Mutating an antibody Fv against a Bacteroidota HMA domain-containing protein

The target is an HMA domain-containing protein from Bacteroidota: MKILKFKTNIMCGSCVANVTPILNQMDVIESWTVDTLSPSKTLIVKAYDSIYSDDLITALKSVGYAADPIG

The starting Fv, numbered sequentially along each chain, is: VH: EVQLVQSGAEVKKPGESLKISCKGSGYDITKDWIGWVRQMPGKGLEWMGVIFISDSLIRYSPSFQGQVTISADKSISTAYLQWSSLKASDTAMYYCARYSRDDEDSGDGDYMGVWGKGTTVTVSS VL: QSVLTQPPSASGTPGQRVTISCSGSSSNNVVYYLYWYQQLPGTAPKLFIYRDNNRPSGVPDRFSGSKSGTSASLAISGLRSEDEADYYCAARDIIRSLSVFGTGTKVTVL

The two are predicted to dock like this:
């Protein structure tokens, strides 16, 4: 298991609702949270080691959202 | 040189069991997605399924779900494809292949897919 | 199950441009990468295009891939006799960790 963090443009509850189906479909994701109140709109993802950050970024882009890894 | 080494050719009768192997030569395949591909004589490529050994994550093509078992032994860096009861229609070439990693892992994204040379399975009475 | 349809054959003379199509029916709403593989007779397939339009090291730049919606193509510019092979598109669904191969295209150099 590993923890991935991203700066995003997921700004509000409706944005969270828009990304929820695609993130919940990714078998390699155990859980995720978005802090829409933070300046960076931080997405935190707990996932299996098989996850690739680029796949997550591409999945979010497909529904209109951007994510950049943060360390 | 990175290679996937597959077990040797098999000649079997219908109803027999079989387990064929795919091992990383000189590297550990447990941190990669390893796929299995069937090619019947004179036919195209058919994706059968995939495994990520370290996570024990296995996914099957709908066409092969329940028909074969994909497994691994992580202590020897080996993936397996297994039949409990072979049919004549299982006669084919079987390839294993390593999927390319994303640029994040390699830094340049110029990842070559690695294929084994294949295992010929012949099932006849 | 998704199906990727390719023409069964394509041909050209040396120096010509050959284009192979790849179209899906049920994958048009799925997030996926598109790949192209070359298979020479009697050998394992070799990756020629990954993630829609990228070439691995060692693949000549006369091979190019493109993808638009559910349609993709592989173009071979400056066709050579060594390009005579079977070519398969493939899709990798990055959400469900599933893949599918296209039906395959035999390229003949006349």
């Amino acid at each position: 298991m590993k923890i991935l963090k991203f700066k995003t443009n997921i700004m509000c509850g409706s944005c969270v609702a828009n990304v929820t189906p695609i993130l919940n479909q990714m078998d390699v994701i155990e859980s995720w949270t978005v802090d829409t109140l933070s300046p960076s709109k931080t997405l935190i993802v707990k996932a299996y080691d098989s996850i690739y950050s680029d796949d997550l970024i591409t999945a979010l882009k497909s529904v209109g959202y951007a994510a950049d890894p943060i360390g | 040189e990175v290679q996937l080494v597959q077990s040797g050719a098999e000649v079997k009768k219908p109803g027999e069991s079989l387990k064929i192997s795919c091992k990383g030569s000189g590297y550990d395949i447990t941190k990669d997605w390893i796929g299995w591909v069937r090619q019947m004589p004179g036919k195209g490529l058919e994706w059968m399924g995939v495994i990520f050994i370290s996570d024990s994550l296995i996914r099957y093509s709908p066409s092969f779900q329940g028909q074969v078992t994909i497994s691994a032994d992580k202590s020897i860096s080996t993936a397996y494809l297994q039949w409990s009861s072979l049919k004549a229609s299982d006669t084919a070439m079987y390839y294993c292949a390593r999927y390319s990693r994303d640029d994040e892992d390699s830094g340049d994204g110029d990842y070559m897919g690695v294929w084994g040379k294949g295992t010929t399975v012949t099932v006849s009475s | 199950q998704s199906v990727l349809t390719q023409p069964p054959s394509a041909s050209g003379t040396p120096g010509q441009r050959v284009t192979i199509s790849c179209s899906g029916s049920s994958s048009n709403n799925v997030v996926y990468y598109l790949y192209w593989y070359q298979q020479l007779p009697g050998t394992a397939p070799k990756l020629f295009i990954y993630r829609d339009n990228n070439r691995p090291s060692g693949v000549p730049d006369r091979f190019s891939g493109s993808k638009s919606g559910t349609s993709a193509s592989l173009a071979i510019s400056g066709l050579r006799s060594e390009d005579e092979a079977d070519y398969y598109c493939a899709a990798r669904d990055i959400i469900r960790s599933l893949s599918v191969f296209g039906t395959g295209t035999k390229v003949t150099v006349l």

All structures and binding outcomes here are computational predictions, and none has been measured.

The first candidate combines heavy-chain F52->L, D55->K and R59->K with light-chain V31->T. Predicted affinity falls sharply, and no reliable complex emerges. Originally, heavy-chain F52 and D55 sit against target D49 and S50, with D55 hydrogen bonding to both. Heavy-chain R59 pairs with target D27, and light-chain V31 touches target S62. Lysine cannot accept hydrogen bonds as aspartate does, but any of the mutations could be responsible.

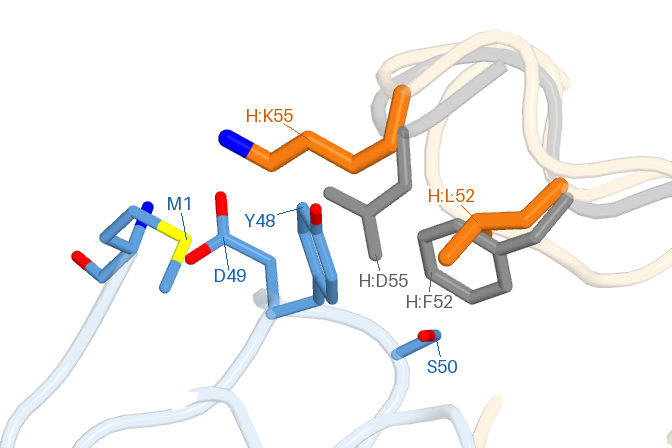
Heavy-chain D55->K and F52->L laid onto the earlier pose near target Y48, D49 and S50, with old side chains gray, new ones orange and target residues blue. Throughout, dashed lines are the polar contacts of just the one model drawn; only those that persist from model to model count as bonds in the text.

The next candidate carries heavy-chain D55->T and light-chain V31->I, Y33->F and I94->Y. The modelled interaction gets much weaker, again without a dependable pose. Light-chain Y33 loses the hydroxyl available for its hydrogen bond to target D55, and a bulky ring replaces I94 against target D55 and T58. The individual effects cannot be separated.

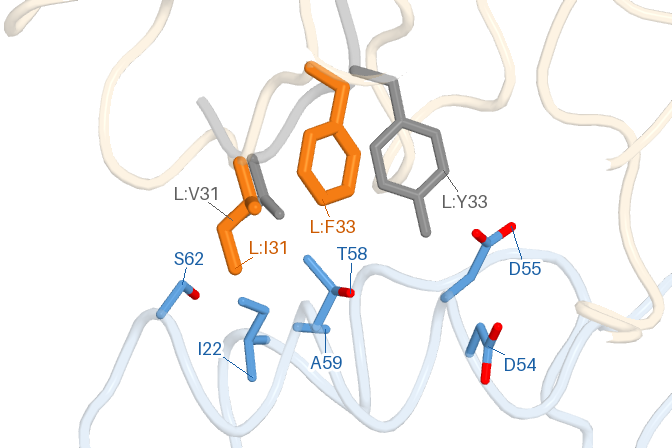
Light-chain V31->I and Y33->F laid onto the earlier pose near target D55, T58 and S62.

With heavy-chain D55->E alone, predicted affinity rises sharply. This CDR-H2 residue still packs against target Y48 and D49 and hydrogen bonds to S50 and the backbone of D49 and S50, despite the nearby negative charge of D49. The gains appear in CDR-H3, where the heavy-chain S100 backbone bonds to target Y52 and heavy-chain D102 to target S53. The extra methylene may preserve the original bonds while letting the Fv settle more favorably. This becomes the best design so far.

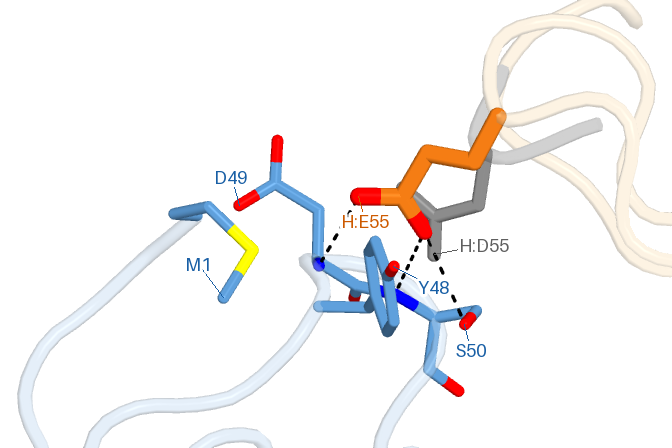
Heavy-chain D55->E beside target Y48, D49 and S50.

Heavy-chain F52->H and L57->W, together with light-chain V31->Y and R51->H, make the modelled interaction far weaker. Larger rings replace heavy-chain L57 against target Y48 and light-chain V31 against target S62, while light-chain R51 can no longer offer its salt bridge to target D54. Crowding is plausible, but the pose is too uncertain to tell.

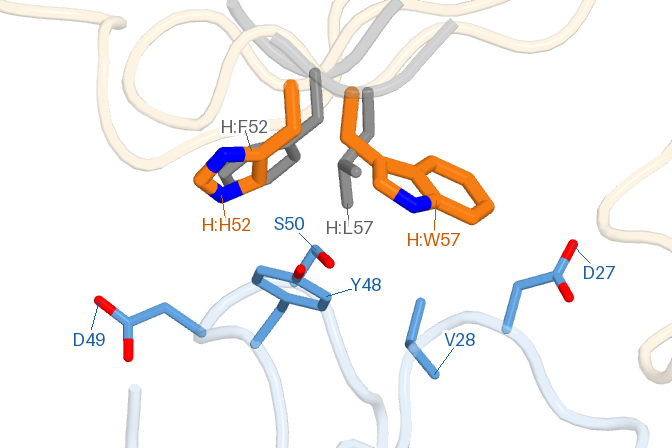
Heavy-chain L57->W and F52->H near target Y48, D49 and S50.

Light-chain L98->I leaves predicted affinity essentially unchanged. Neither isomer makes lasting contact with the target from this CDR-L3 position, and leucine stays.

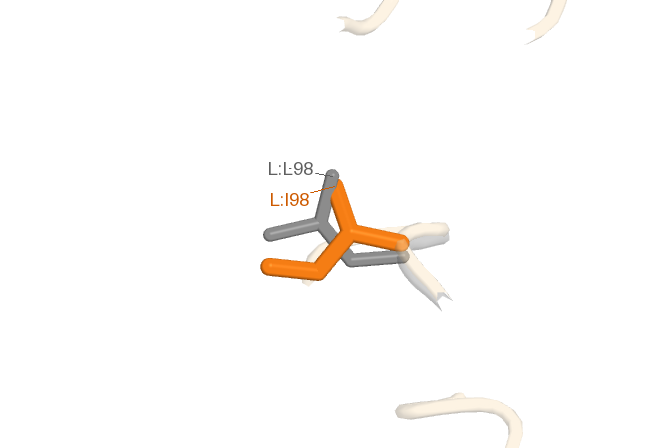
Light-chain L98->I, with no target residue close enough to be drawn.

Another candidate joins heavy-chain W33->Q and Y99->W to light-chain I95->H and R96->Y. Predicted affinity drops steeply, and the Fv has no convincing placement. Heavy-chain W33 had packed against target S50 and Y52 and bonded to the S50 backbone, while light-chain I95 lay against target I22, Q25 and M26. Polar replacements at these packing sites seem likelier causes than the other mutations, whose positions only grazed the target.

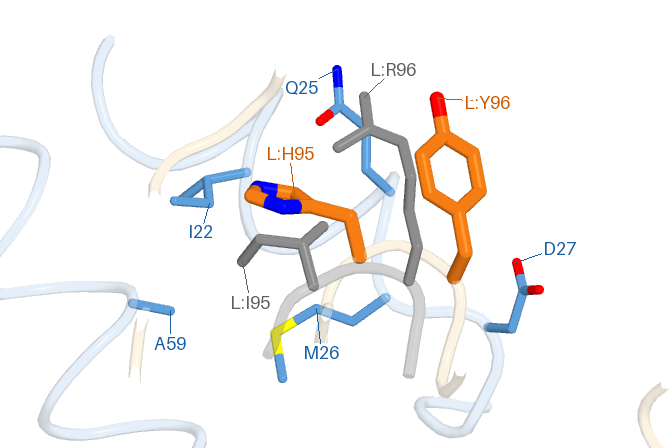
Light-chain I95->H and R96->Y near target I22, Q25 and M26.

On its own, light-chain I95->G weakens the modelled interaction. Glycine gains a backbone-to-backbone hydrogen bond with target D27 but gives up the packing against I22, Q25 and M26. Covering this largely hydrophobic patch appears to be worth more than the new bond.

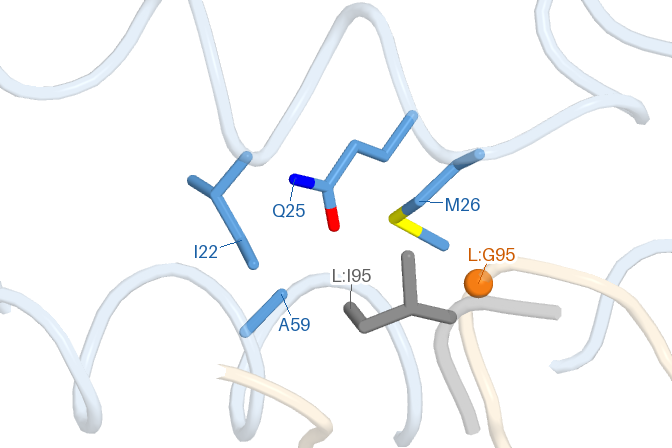
Light-chain I95->G beside target I22, Q25, M26 and A59.

When heavy-chain D105->S and G107->N accompany light-chain I94->V and S97->H, the modelled interaction gets stronger. Light-chain H97 packs against target Y52, which serine did not reach. The smaller V94 keeps contact with target D55 but withdraws from T58 and A59. In the heavy chain, position 105 stays clear of the target and 107 only brushes target D54. The new ring contact is a plausible contributor, though it is not tested alone. All four mutations are carried forward.

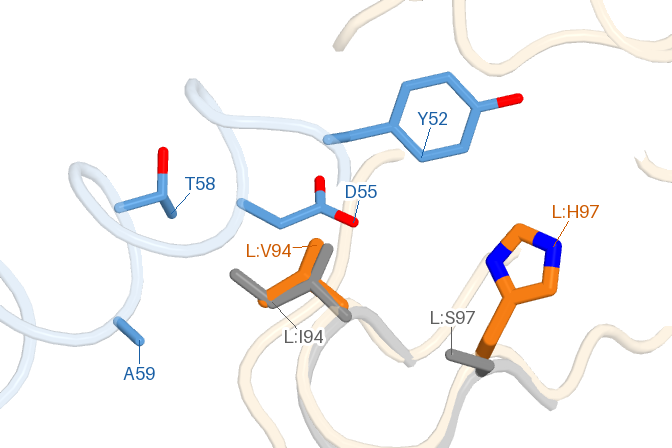
Light-chain I94->V and S97->H near target Y52, D55, T58 and A59.

Predicted affinity holds about level with heavy-chain L57->I. Both side chains rest on target Y48, which seems to accept either branching pattern. Leucine is retained.

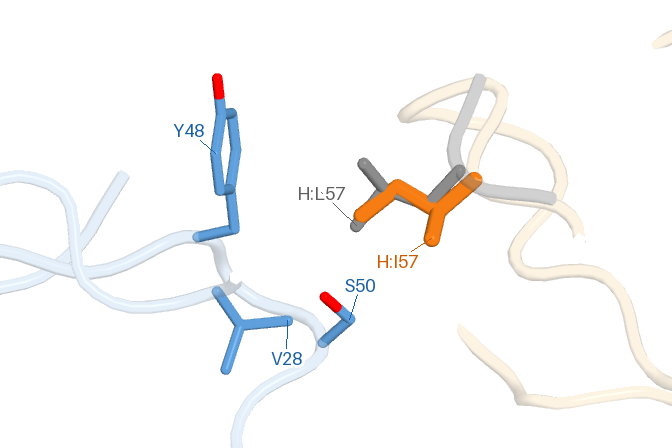
Heavy-chain L57->I beside target V28, Y48 and S50.

Heavy-chain Y99->E comes next, with light-chain N28->S, I95->V and L98->I, and predicted affinity rises. Where tyrosine only skimmed target Y52, glutamate hydrogen bonds to it. Light-chain V95 still covers target I22, Q25 and M26, though no longer A59, and light-chain positions 28 and 98 make no lasting contact. Elsewhere, light-chain V31 gains packing on target T58 and R92 on target Y52, while heavy-chain S100 and D102 lose some contacts. The whole set enters the best design so far.

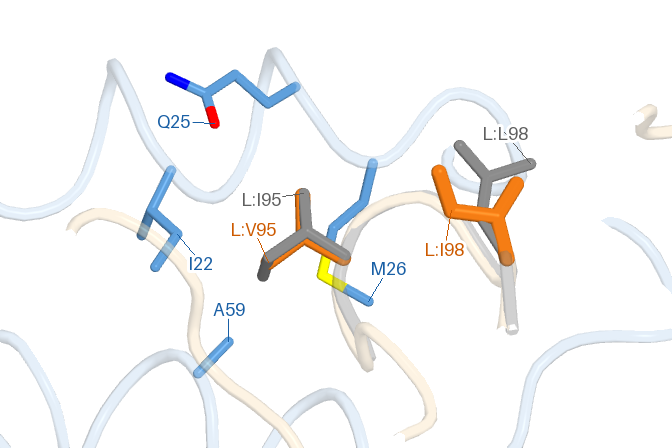
Light-chain I95->V and L98->I near target I22, Q25, M26 and A59.

Light-chain V94->L lowers predicted affinity. Leucine keeps the contact with target D55 and adds one with T58, so the contacts do not explain the loss. Its shape may simply fit less comfortably than that of valine.

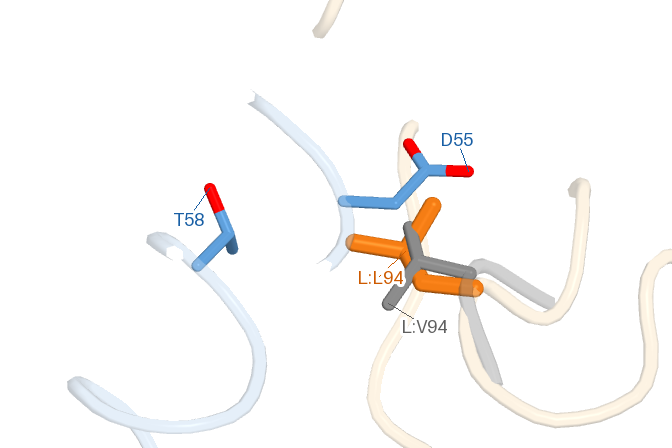
Light-chain V94->L beside target D55 and T58.

A candidate with heavy-chain E55->D, E99->R, R101->G and G109->P has a much weaker modelled interaction. Aspartate keeps the contacts at heavy-chain position 55 but reverses the earlier favorable mutation. Heavy-chain R99 fails to hydrogen bond to target Y52, and light-chain H97 also loses its packing there. The glycine and proline make no steady target contact, although they could reshape CDR-H3.

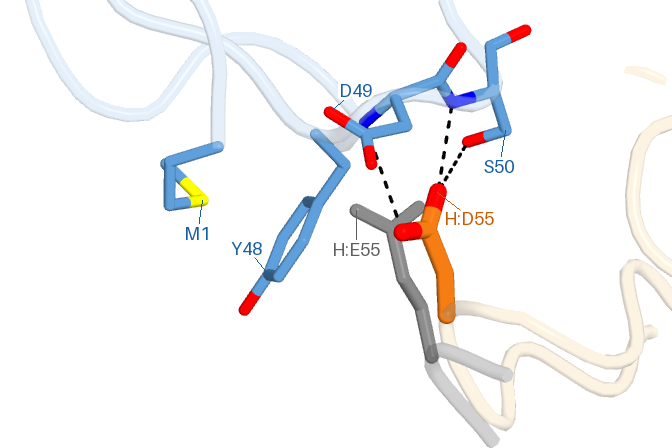
Heavy-chain E55->D beside target Y48, D49 and S50.

Predicted affinity falls with heavy-chain E99->W alone. Like tyrosine and arginine at this position, tryptophan merely grazes target Y52, and the hydrogen bond disappears. This suggests that a carboxylate able to accept a bond from the tyrosine hydroxyl matters more here than bulk.

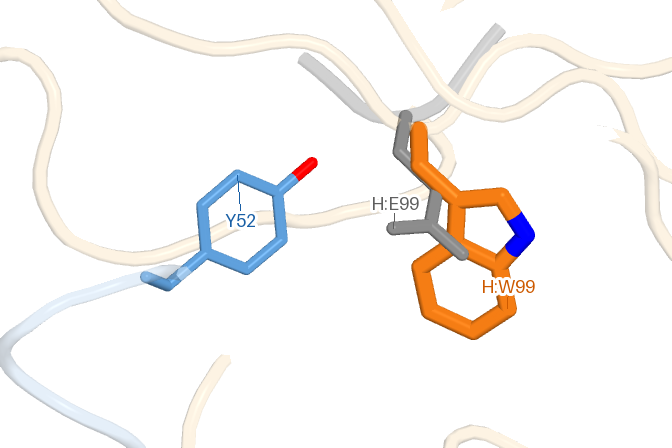
Heavy-chain E99->W beside target Y52.

Combining heavy-chain W33->S, R59->L and D108->W with light-chain V95->I greatly weakens the modelled interaction. Heavy-chain S33 no longer reaches target S50 or Y52, and L59 cannot form the salt bridge to target D27. Heavy-chain E55 and E99 also lose their bonds to target S50 and Y52, respectively. The gains, including light-chain I95 reaching target A59 and heavy-chain W108 brushing target Y52, apparently cannot compensate.

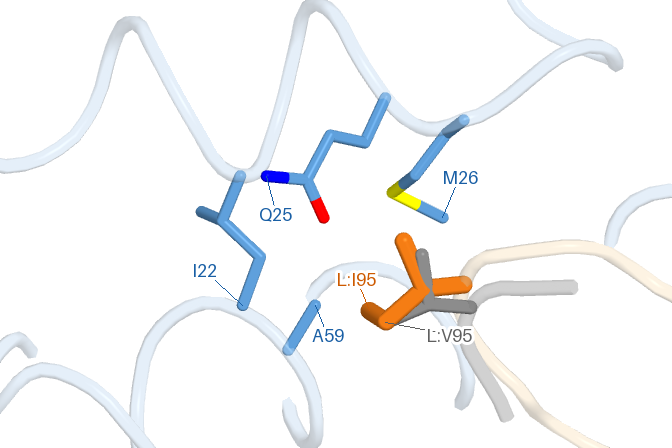
Light-chain V95->I beside target I22, Q25, M26 and A59.

Heavy-chain F52->Y and R59->K with light-chain Y33->F and R51->T produce little change in predicted affinity. The heavy-chain replacements preserve the packing on target S50 and the salt bridge to target D27. Light-chain F33 loses hydrogen bonds to target T58 and the D54 backbone but packs against both residues, and T51 gives up the salt bridge to D54. Those polar contacts may be dispensable, unless gains and losses cancel. The candidate is not carried forward.

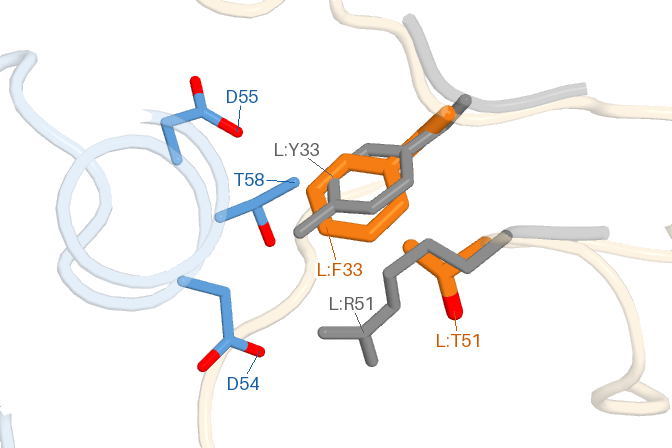
Light-chain Y33->F and R51->T near target D54, D55 and T58.

With heavy-chain W33->S, E55->Y and D110->K plus light-chain H97->R, predicted affinity falls a long way and no trustworthy pose remains. Heavy-chain W33, heavy-chain D110 and light-chain H97 had all packed around target Y52, and heavy-chain E55 had bonded to target D49 and S50. Lysine might have relieved the repulsion between heavy-chain D110 and target D55, but no such benefit can be seen among so many changes.

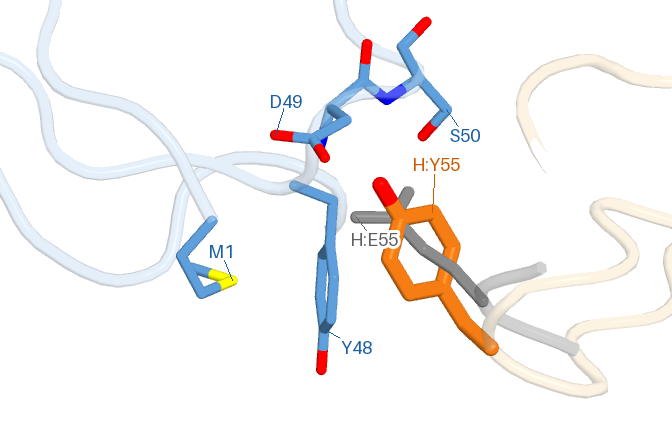
Heavy-chain E55->Y laid onto the earlier pose near target Y48, D49 and S50.

The single light-chain mutation R92->F makes the modelled interaction much weaker. Arginine both forms a salt bridge with target D55 and packs on target Y52, whereas phenylalanine only skirts D55. Heavy-chain E99 and light-chain H97 lose their contacts with target Y52 too, and a new bond from light-chain Y33 to target D55 does not make up for it. The long, positive side chain appears to organize this part of the interface.

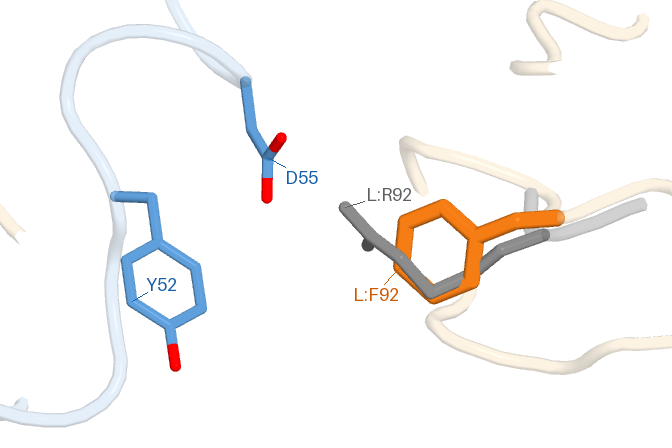
Light-chain R92->F beside target Y52 and D55.

The best design overall carries heavy-chain D55->E, Y99->E, D105->S and G107->N, and light-chain N28->S, I94->V, I95->V, S97->H and L98->I. It has a confidently modelled interface and far higher predicted affinity than the starting Fv.

Its sequence is: VH: EVQLVQSGAEVKKPGESLKISCKGSGYDITKDWIGWVRQMPGKGLEWMGVIFISESLIRYSPSFQGQVTISADKSISTAYLQWSSLKASDTAMYYCARESRDDESSNDGDYMGVWGKGTTVTVSS VL: QSVLTQPPSASGTPGQRVTISCSGSSSSNVVYYLYWYQQLPGTAPKLFIYRDNNRPSGVPDRFSGSKSGTSASLAISGLRSEDEADYYCAARDVVRHISVFGTGTKVTVL

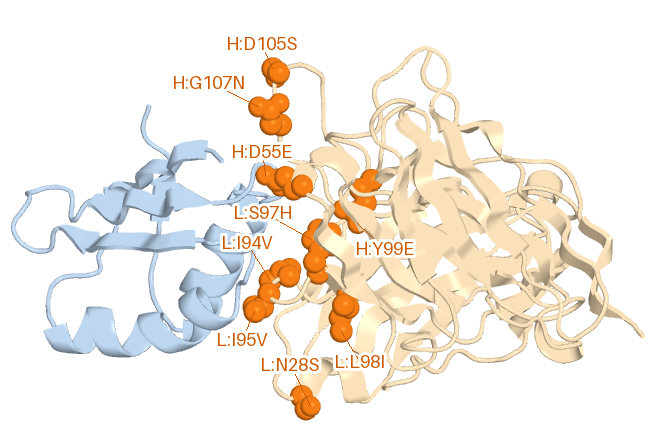
The final complex, with the target pale blue, the Fv pale orange and side chains that differ from the start as orange spheres.

Against this target, the predictions favor glutamate at heavy-chain 55 to bond with target D49 and S50, glutamate at heavy-chain 99 to bond with target Y52, and arginine at light-chain 92 to pair with target D55. They also favor a branched hydrophobic residue at light-chain 95 over target I22, Q25 and M26, and valine over leucine at light-chain 94. Support for heavy-chain W33 and light-chain H97 around target Y52, and for a positive heavy-chain 59 facing target D27, comes only from combined mutations. Heavy-chain 57 and light-chain 98 tolerate either leucine or isoleucine. The predictions argue against shortening heavy-chain E55, stripping the side chain from light-chain 95, or exchanging the charged residues at heavy-chain 99 and light-chain 92 for aromatic rings.